User: Which surface of the target does the binder cover? The target is a NIPSNAP domain-containing protein from Actinomycetes, and the binder is a nanobody.

Target: MTAYELRIYEAATGKMALLKDALRELAAPLMAEYGMRIAGLWSTTDDRVLYWVVEHHGTGDPDANWHGFHEDPRWTKGLAERTKGDSFVAGTQSIPLAGVAGFPPW

Starting binder: QVQLQESGGGLVQAGGSLRLSCAASGTISSIRNAGWYRQAPGKEREFVATITSSGKADYADSVKGRFTISRDNAKNTVYLQMNSLKPEDTAVYYCAVILDTGGGLGLDKHYWGQGTQVTVSS

Folding the sequences together gives this model.
């Protein structure tokens, strides 16, 4: 069964381009190996907040998928090298989503 | 609130050893990922080492074989054992962590320490 979550990322000052690059170049390919796909990604028109939807599939639940991802050295070292310890986000939120009957999820 | 406290820096002769510690305290109970970074005067901050919640470690090429990152999850503390120190290791060393904040989904926000000075004399 496919699970979805809405993720809301407020970019740290001056970091939006770096955040988008990290998501596109580092996170998205690795997420696919852990049963996760970015179903959509938008920024607010003032380019300060990202809204993105993650689709979870495979045998694990969302927590297990994220745990595997966060344990992967390609993510942890790659993120450390890009951020140099200086976070790209000022705030984050995640909201589990369920499909509504009669509406396709995408 | 989350507080990180680094300790263990100091002055050491080349070839010597130091052990840095980074203790997390406050309303958040566990470290998901942690790392050590360093910044020498006039240079950009650089990655040194990372460790996952299960203890998987990785290192910058310049420190592999000499430095070891470890953690004590019960104490929310991260360590950096630095052996065979060289003058080029002289820098302010920073701890940064990503905390497991609950809610079922991971957060990427880093929490950052104040830094501890390491000086390696020749």
């Amino acid at each position: 069964m496919t699970a979805y979550e809405l993720r809301i990322y407020e970019a740290a000052t001056g970091k939006m381009a770096l955040l988008k690059d990290a998501l596109r170049e580092l996170a998205a390919p690795l997420m696919a190996e852990y049963g996760m796909r970015i179903a959509g990604l938008w920024s607010t028109t003032d380019d300060r907040v990202l809204y993105w939807v993650v689709e979870h599939h495979g045998t694990g639940d969302p927590d297990a998928n994220w745990h595997g991802f966060h344990e992967d050295p390609r993510w942890t070292k790659g993120l450390a090298e890009r951020t140099k310890g200086d976070s790209f986000v000022a705030g984050t939120q995640s909201i589990p989503l369920a499909g509504v009957a009669g509406f396709p999820p995408w | 609130q989350v507080q990180l406290q680094e300790s263990g820096g100091g002055l050491v002769q080349a070839g010597g050893s130091l052990r840095l510690s980074c203790a997390a305290s406050g309303t958040i109970s566990s470290i998901r990922n942690a790392g050590w970074y360093r910044q020498a005067p006039g240079k950009e901050r650089e990655f040194v080492a990372t460790i996952t919640s299960s203890g998987k470690a990785d290192y910058a090429d310049s420190v592999k074989g000499r430095f070891t990152i470890s953690r004590d999850n019960a104490k929310n503390t991260v360590y950096l054992q630095m052996n065979s120190l060289k003058p080029e290791d002289t820098a302010v060393y920073y701890c940064a962590v990503i905390l497991d904040t609950g809610g079922g989904l991971g957060l990427d926000k880093h929490y950052w320490g104040q830094g501890t000075q390491v000086t390696v004399s020749s």

Advisor: It covers a mostly helical stretch from the target's Trp66 to Thr83, and the loop that follows. Numbering runs sequentially along each chain, without an antibody scheme. All structures and binding outcomes here are a model's predictions, not measurements.

Each mutant is compared with the reference, the best design so far. Mutated residues are always the binder's, and the partners they touch are the target's.

User: What about isoleucine 98 to arginine with leucine 105 to tyrosine, both in CDR3?

Advisor: Ile98 grazes Leu79, and Leu105 rests against Trp66. Predicted binding is sharply reduced. The model cannot place this mutant reliably, so contacts offer no explanation.

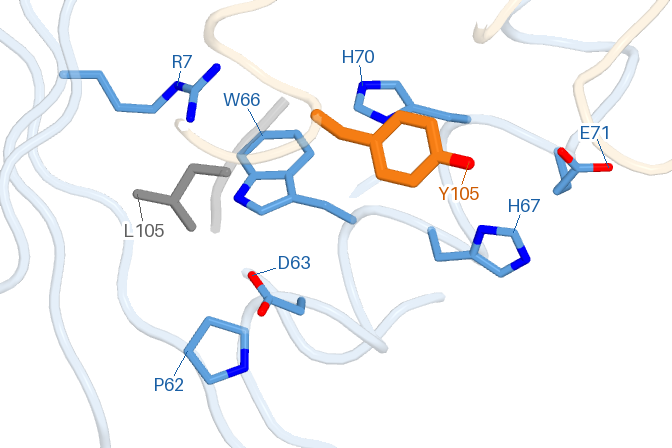
Leucine 105 to tyrosine, overlaid on the earlier pose near Trp66 and His70, with the old side chain gray, the new one orange and target residues blue. Only one of the repeated predictions is pictured each time, with dashes for its possible hydrogen bonds; the text follows the consensus of the predictions, so the two can differ.

User: And isoleucine 98 to methionine, leucine 105 to alanine and aspartate 108 to histidine?

Advisor: Besides those same contacts, Asp108 in CDR3 brushes Ser87 and Val89. The mutant underperforms badly in silico, again without a trustworthy pose. Ile98 or Leu105 may matter, but neither changes alone.

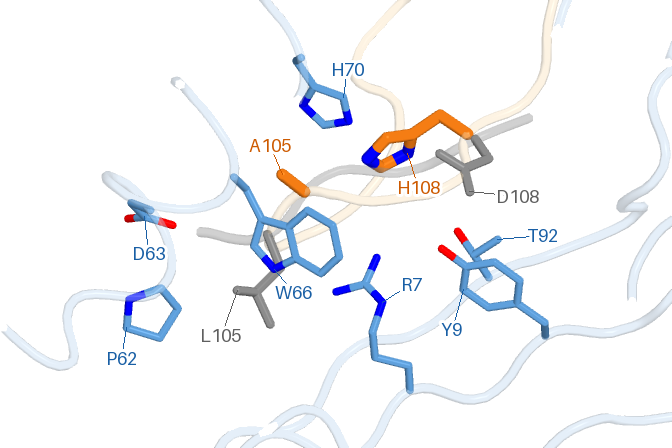
Leucine 105 to alanine and aspartate 108 to histidine, with the target's Tyr9, Trp66 and Thr92.

User: What does aspartate 108 to glutamate do by itself?

Advisor: From that light contact with Ser87 and Val89, predicted binding is improved, and this becomes the reference. Glu108 also just reaches Thr92, and the binder's Asp61 gains a salt bridge to the target's Lys77. The longer side chain may settle the binder better.

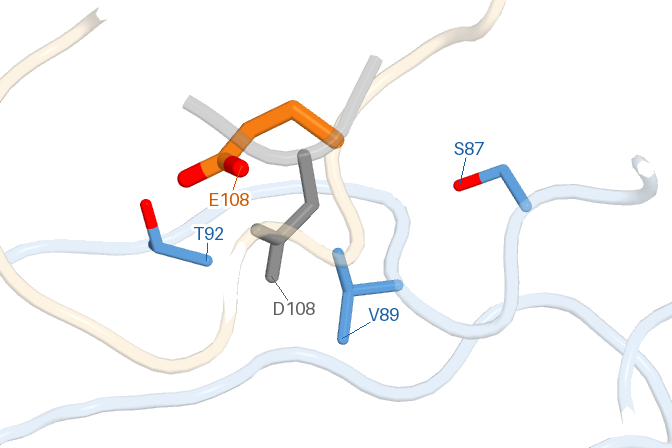
Aspartate 108 to glutamate beside the target's Ser87, Val89 and Thr92.

User: How about serine 54 to alanine, lysine 56 to tyrosine and glycine 103 to leucine?

Advisor: In CDR2, Ser54 hydrogen-bonds to Glu71 and Lys56 leans on Pro73; in CDR3, Gly103 has a backbone hydrogen bond with Arg7. The predicted effect is strongly negative. Ala54 keeps only a backbone bond, Tyr56 leaves Pro73, and Leu103 merely skims Arg7 and Ser94. Any of these losses could contribute.

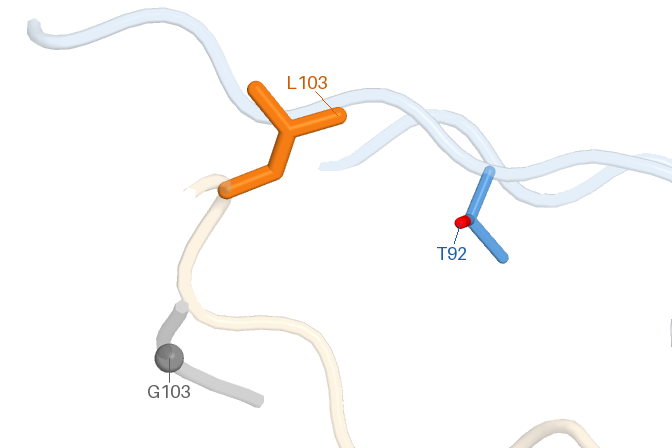
Glycine 103 to leucine, with the target's Thr92.

User: And leucine 107 to phenylalanine?

Advisor: Leu107, in CDR3, lies against Leu79 and Val89, with a backbone hydrogen bond to Ser87. By the model, the mutant is much less likely to bind. Phe107 loses those contacts and only grazes Arg7 and His70, suggesting that this version of the loop shifts to accommodate the ring.

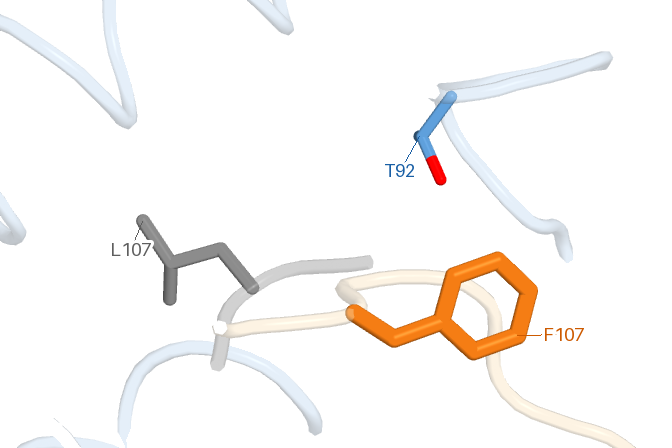
Leucine 107 to phenylalanine, with the target's Thr92.

User: What happens with lysine 56 to aspartate?

Advisor: Lys56 rests on Pro73. Predicted binding is reduced. Asp56 gives up that contact and puts a negative charge near Glu71, which probably repels it.

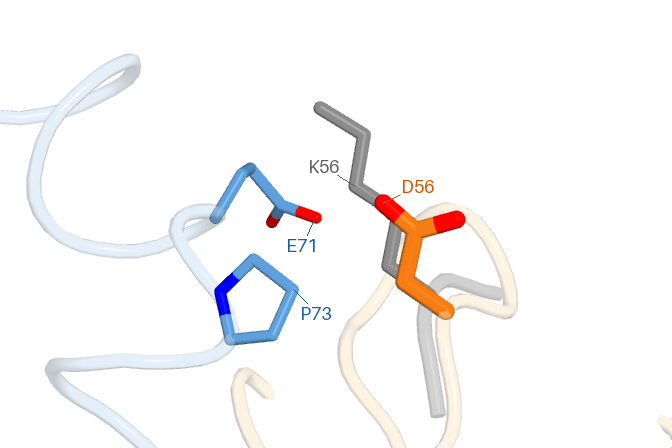
Lysine 56 to aspartate near the target's Glu71 and Pro73.

User: And glycine 103 to arginine with lysine 109 to proline?

Advisor: Gly103 has its backbone bond to Arg7, while Lys109, also in CDR3, hardly meets Ser87. The pair outperforms in silico and becomes the reference. Arg103 keeps the bond, lies against Pro62 and Trp66, and forms a salt bridge with Asp63. Pro109 still only brushes Ser87 but may stiffen the loop, so the credit cannot be divided.

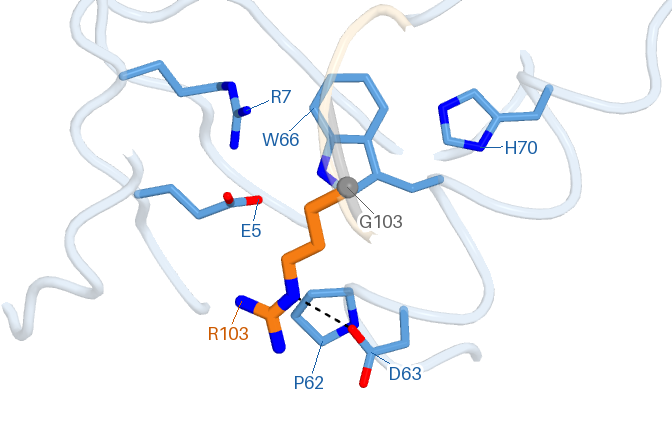
Glycine 103 to arginine among the target's Glu5, Arg7, Asp63 and Trp66.

User: What about arginine 103 to tyrosine with glycine 104 to histidine?

Advisor: Arg103 holds the contacts just described, and Gly104 has a backbone hydrogen bond with His70. Predicted binding is greatly reduced. Tyr103 only skims Pro62, Asp63 and Ser94, and His104 just reaches Ser94. Losing the salt bridge and both backbone bonds is a plausible cause.

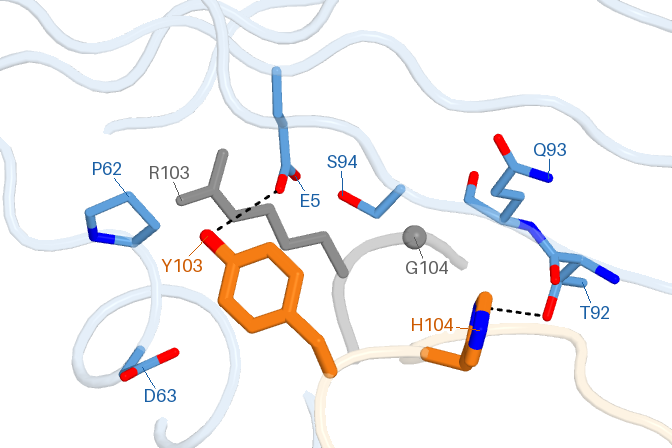
Arginine 103 to tyrosine and glycine 104 to histidine near the target's Pro62, Asp63 and Ser94.

User: Suppose we combine aspartate 58 to glutamate, glycine 106 to aspartate and leucine 107 to phenylalanine?

Advisor: Asp58, in CDR2, touches Pro73 and forms a salt bridge with Lys77. Gly106 brushes His70 and Leu79, and Leu107 sits against Tyr9, Leu79 and Val89. Predicted binding is essentially unchanged, so the reference stays. Glu58 keeps both partners but loses the bridge, Asp106 hydrogen-bonds to Trp75, and Phe107 now nestles in, adding Leu19, Ala22 and Phe88. The ring's fit evidently depends on the surrounding sequence.

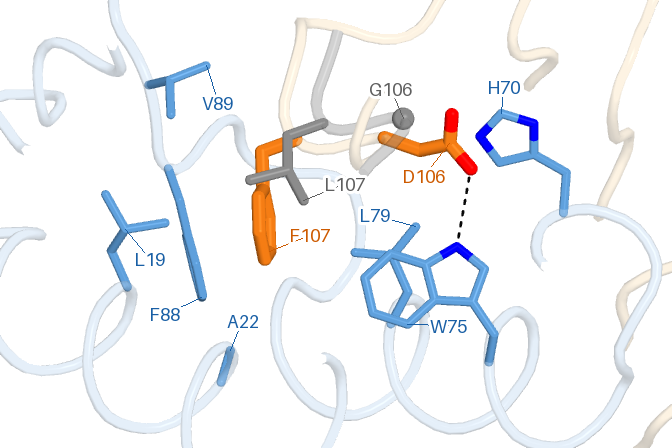
Leucine 107 to phenylalanine and glycine 106 to aspartate, with the target's Leu19, Trp75, Leu79 and Phe88.

User: And glycine 106 to aspartate alone?

Advisor: Gly106 makes only those faint contacts with His70 and Leu79. The predicted effect is neutral, and the reference stands. Asp106 also grazes Trp75. The binder's Leu107 gains a backbone bond to Phe88 while its Leu105 loses one to Trp75, perhaps an even trade.

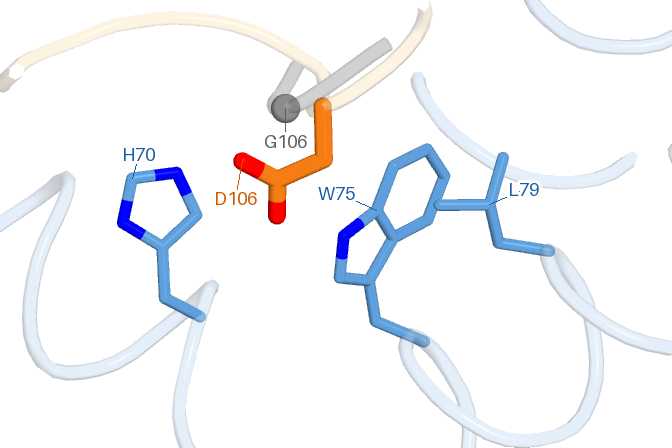
Glycine 106 to aspartate beside the target's His70, Trp75 and Leu79.

User: What does glycine 102 to arginine do?

Advisor: Gly102, in CDR3, scarcely touches His70. The mutant underperforms by a wide margin in silico. Arg102 forms a salt bridge with Asp63, so the contacts do not explain the drop. The loop may need glycine's flexibility here.

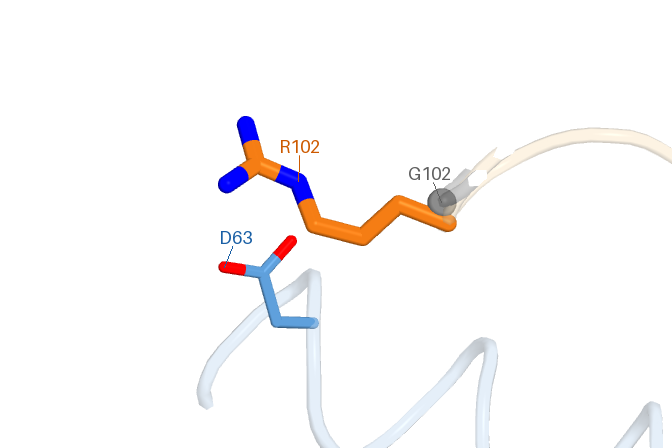
Glycine 102 to arginine with the target's Asp63.

User: And glycine 104 to tryptophan?

Advisor: Gly104 has its backbone bond with His70. The model makes this mutant less likely to bind. Trp104 lies against Trp66, His67 and His70, and its backbone bonds to Arg7 instead. The binder's Arg103 loses Asp63 and Trp66, so the new bulk seems to displace its neighbor.

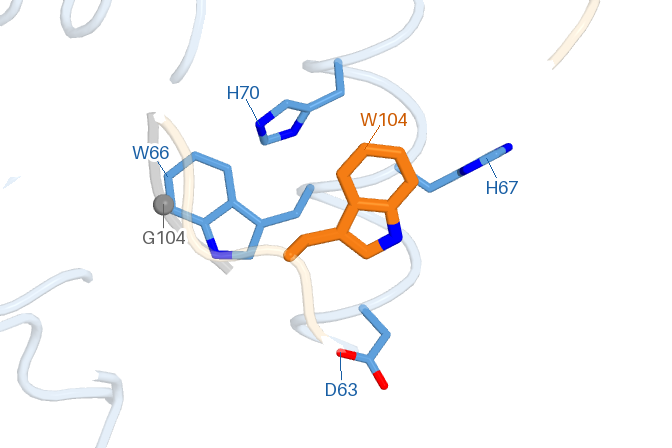
Glycine 104 to tryptophan near the target's Asp63, Trp66, His67 and His70.

User: How about arginine 32 to tyrosine, glycine 102 to threonine and glycine 104 to leucine?

Advisor: All three meet His70: Arg32, in CDR1, by packing and a hydrogen bond, Gly102 faintly, and Gly104 through its backbone. The predicted effect is strongly negative. Tyr32 keeps the packing without the bond, Thr102 brushes Asp63, and Leu104 retains its backbone bond. Replacing two glycines may strain the loop, though no mutation is isolated.

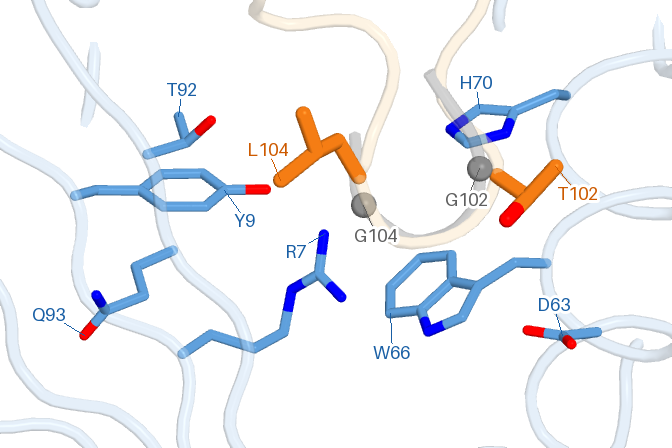
Glycine 104 to leucine and glycine 102 to threonine near the target's Asp63, Trp66 and His70.

User: And arginine 32 to serine, lysine 56 to arginine and glycine 106 to asparagine?

Advisor: Arg32 bonds to His70, Lys56 leans on Pro73, and Gly106 grazes His70 and Leu79. Predicted binding is reduced. Arg56 keeps Pro73 and adds a hydrogen bond to Glu71's backbone, and Asn106 settles against His70. Ser32 has no lasting contact, a loss that may outweigh those gains.

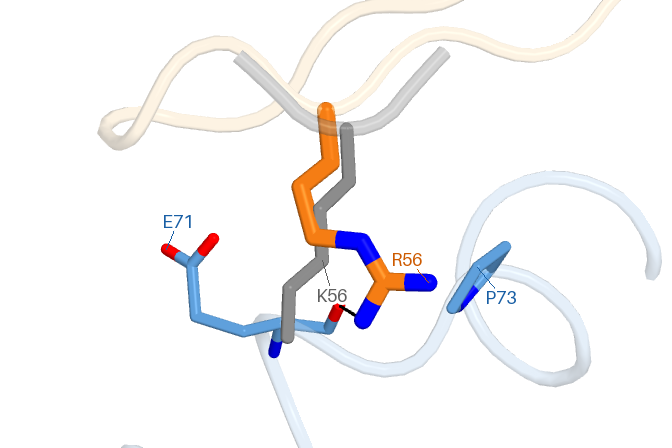
Lysine 56 to arginine beside the target's Glu71 and Pro73.

User: What about lysine 56 to threonine with glycine 102 to arginine?

Advisor: Lys56 rests on Pro73, and Gly102 is just within reach of His70. This mutant is far less likely to bind, by the model. Thr56 keeps Pro73, while Arg102 only skims Asp63, Trp66 and His70. Arg102 is the likelier cause, given its large predicted cost alone.

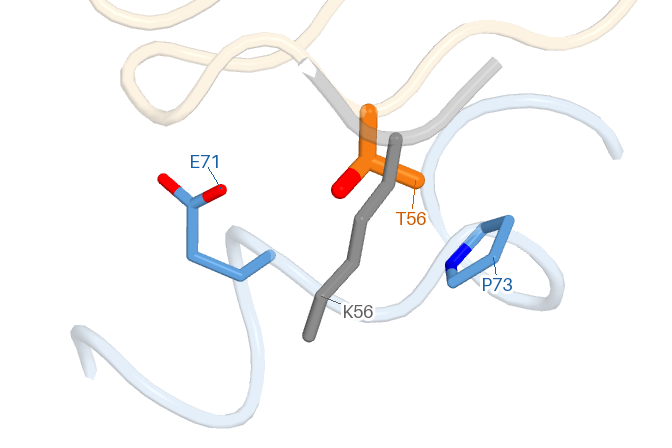
Lysine 56 to threonine beside the target's Glu71 and Pro73.

User: And aspartate 58 to glutamate, glycine 106 to aspartate and histidine 110 to arginine?

Advisor: Asp58 touches Pro73 and pairs with Lys77, Gly106 brushes His70 and Leu79, and His110, in CDR3, lies on Gly85 and bonds to its backbone. Predicted binding is improved, making this the reference. Glu58 and Arg110 keep the packing but lose the salt bridge and hydrogen bond, respectively. Asp106 remains peripheral. The binder's Leu105 gains Ala27 and its Leu107 gains Phe88, but both gains also appear with Asp106 alone, so the contacts leave the improvement unexplained.

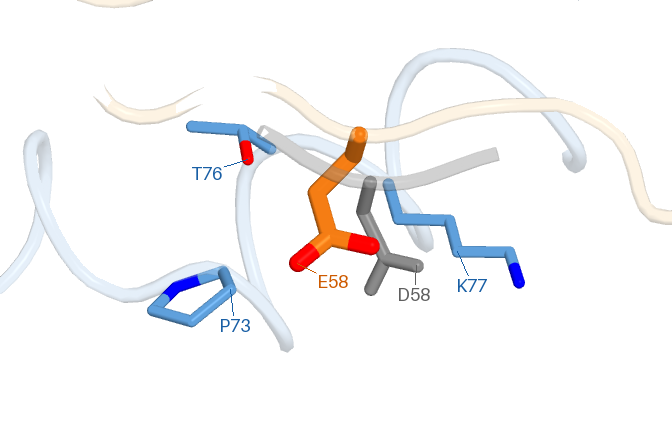
Aspartate 58 to glutamate beside the target's Pro73, Thr76 and Lys77.

User: What about arginine 32 to histidine, lysine 56 to tyrosine and leucine 107 to isoleucine?

Advisor: Arg32 bonds to His70, and Lys56 now only grazes Glu71. Leu107 lies against Leu79, Phe88 and Val89, with backbone bonds from Ser87 through Val89. The mutant underperforms heavily in silico. His32 touches His70 without bonding, Tyr56 rests on Pro73, and Ile107 gains Tyr9 but loses the backbone pairing with Phe88 and Val89. The missing hydrogen bonds may be responsible.

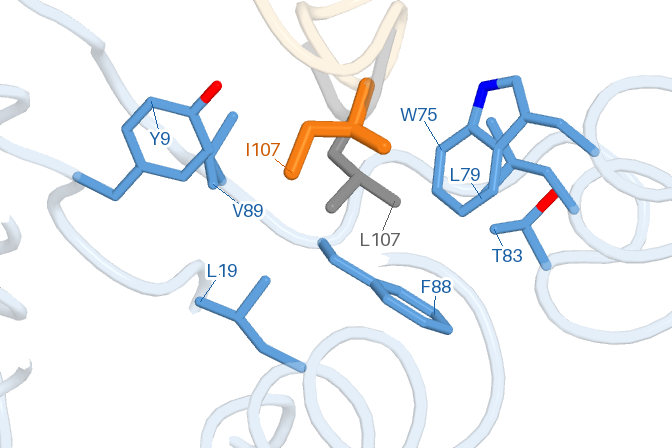
Leucine 107 to isoleucine among the target's Tyr9, Leu79, Phe88 and Val89.

User: And glycine 104 to methionine?

Advisor: Gly104 still has its backbone bond with His70. Predicted binding is greatly reduced. Met104 loses that bond and only skims Arg7, His70 and Gln93, while the binder's Leu105 leaves Leu23 and Ala27. A side chain here probably disturbs how the loop sits.

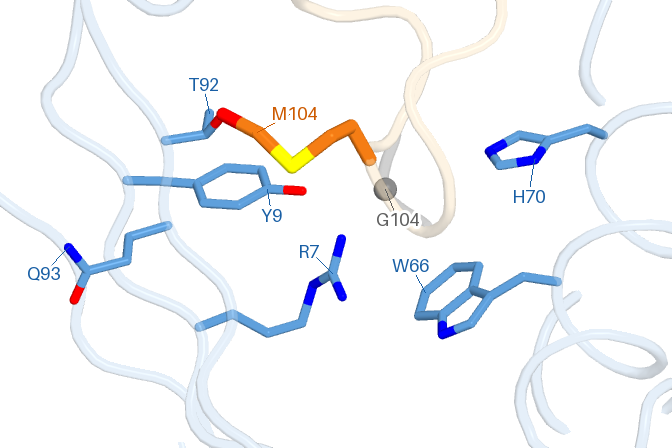
Glycine 104 to methionine near the target's Arg7, His70 and Gln93.

User: Which design is best overall, and what does this target want?

Advisor: The best carries Glu58, Arg103, Asp106, Glu108, Pro109 and Arg110. It far outperforms the start in silico, with a confidently predicted interface.

Final binder: QVQLQESGGGLVQAGGSLRLSCAASGTISSIRNAGWYRQAPGKEREFVATITSSGKAEYADSVKGRFTISRDNAKNTVYLQMNSLKPEDTAVYYCAVILDTGRGLDLEPRYWGQGTQVTVSS

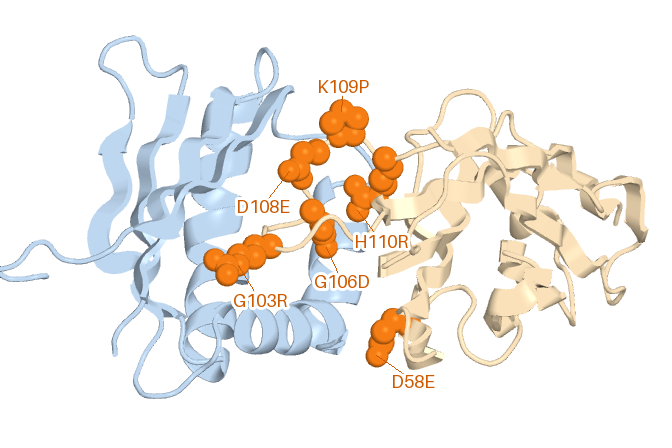
The final complex, with the target pale blue, the binder pale orange and side chains that differ from the start as orange spheres.

The predictions favor a CDR3 anchored by two hydrophobic side chains. The binder's Leu105 sits among the target's Tyr9, Leu23, Ala27, Trp52, Trp66, Phe69 and Trp75, while its Leu107 meets Leu79 and pairs with the backbone of Phe88 and Val89. Phenylalanine at 107 is tolerated in only one of two settings.

Around these anchors, the model favors the binder's Arg103 bridging to the target's Glu5 and Asp63, Glu108 bonding to Thr92, and Arg32 bonding to His70. Small hydroxyl side chains at binder positions 52 to 54 hold the target's Glu71, and the framework adds salt bridges to its Lys77, Lys84 and Asp86.

The predictions argue against a negative charge at binder position 56 and against replacing Gly102 or Gly104, even when a larger side chain adds contacts.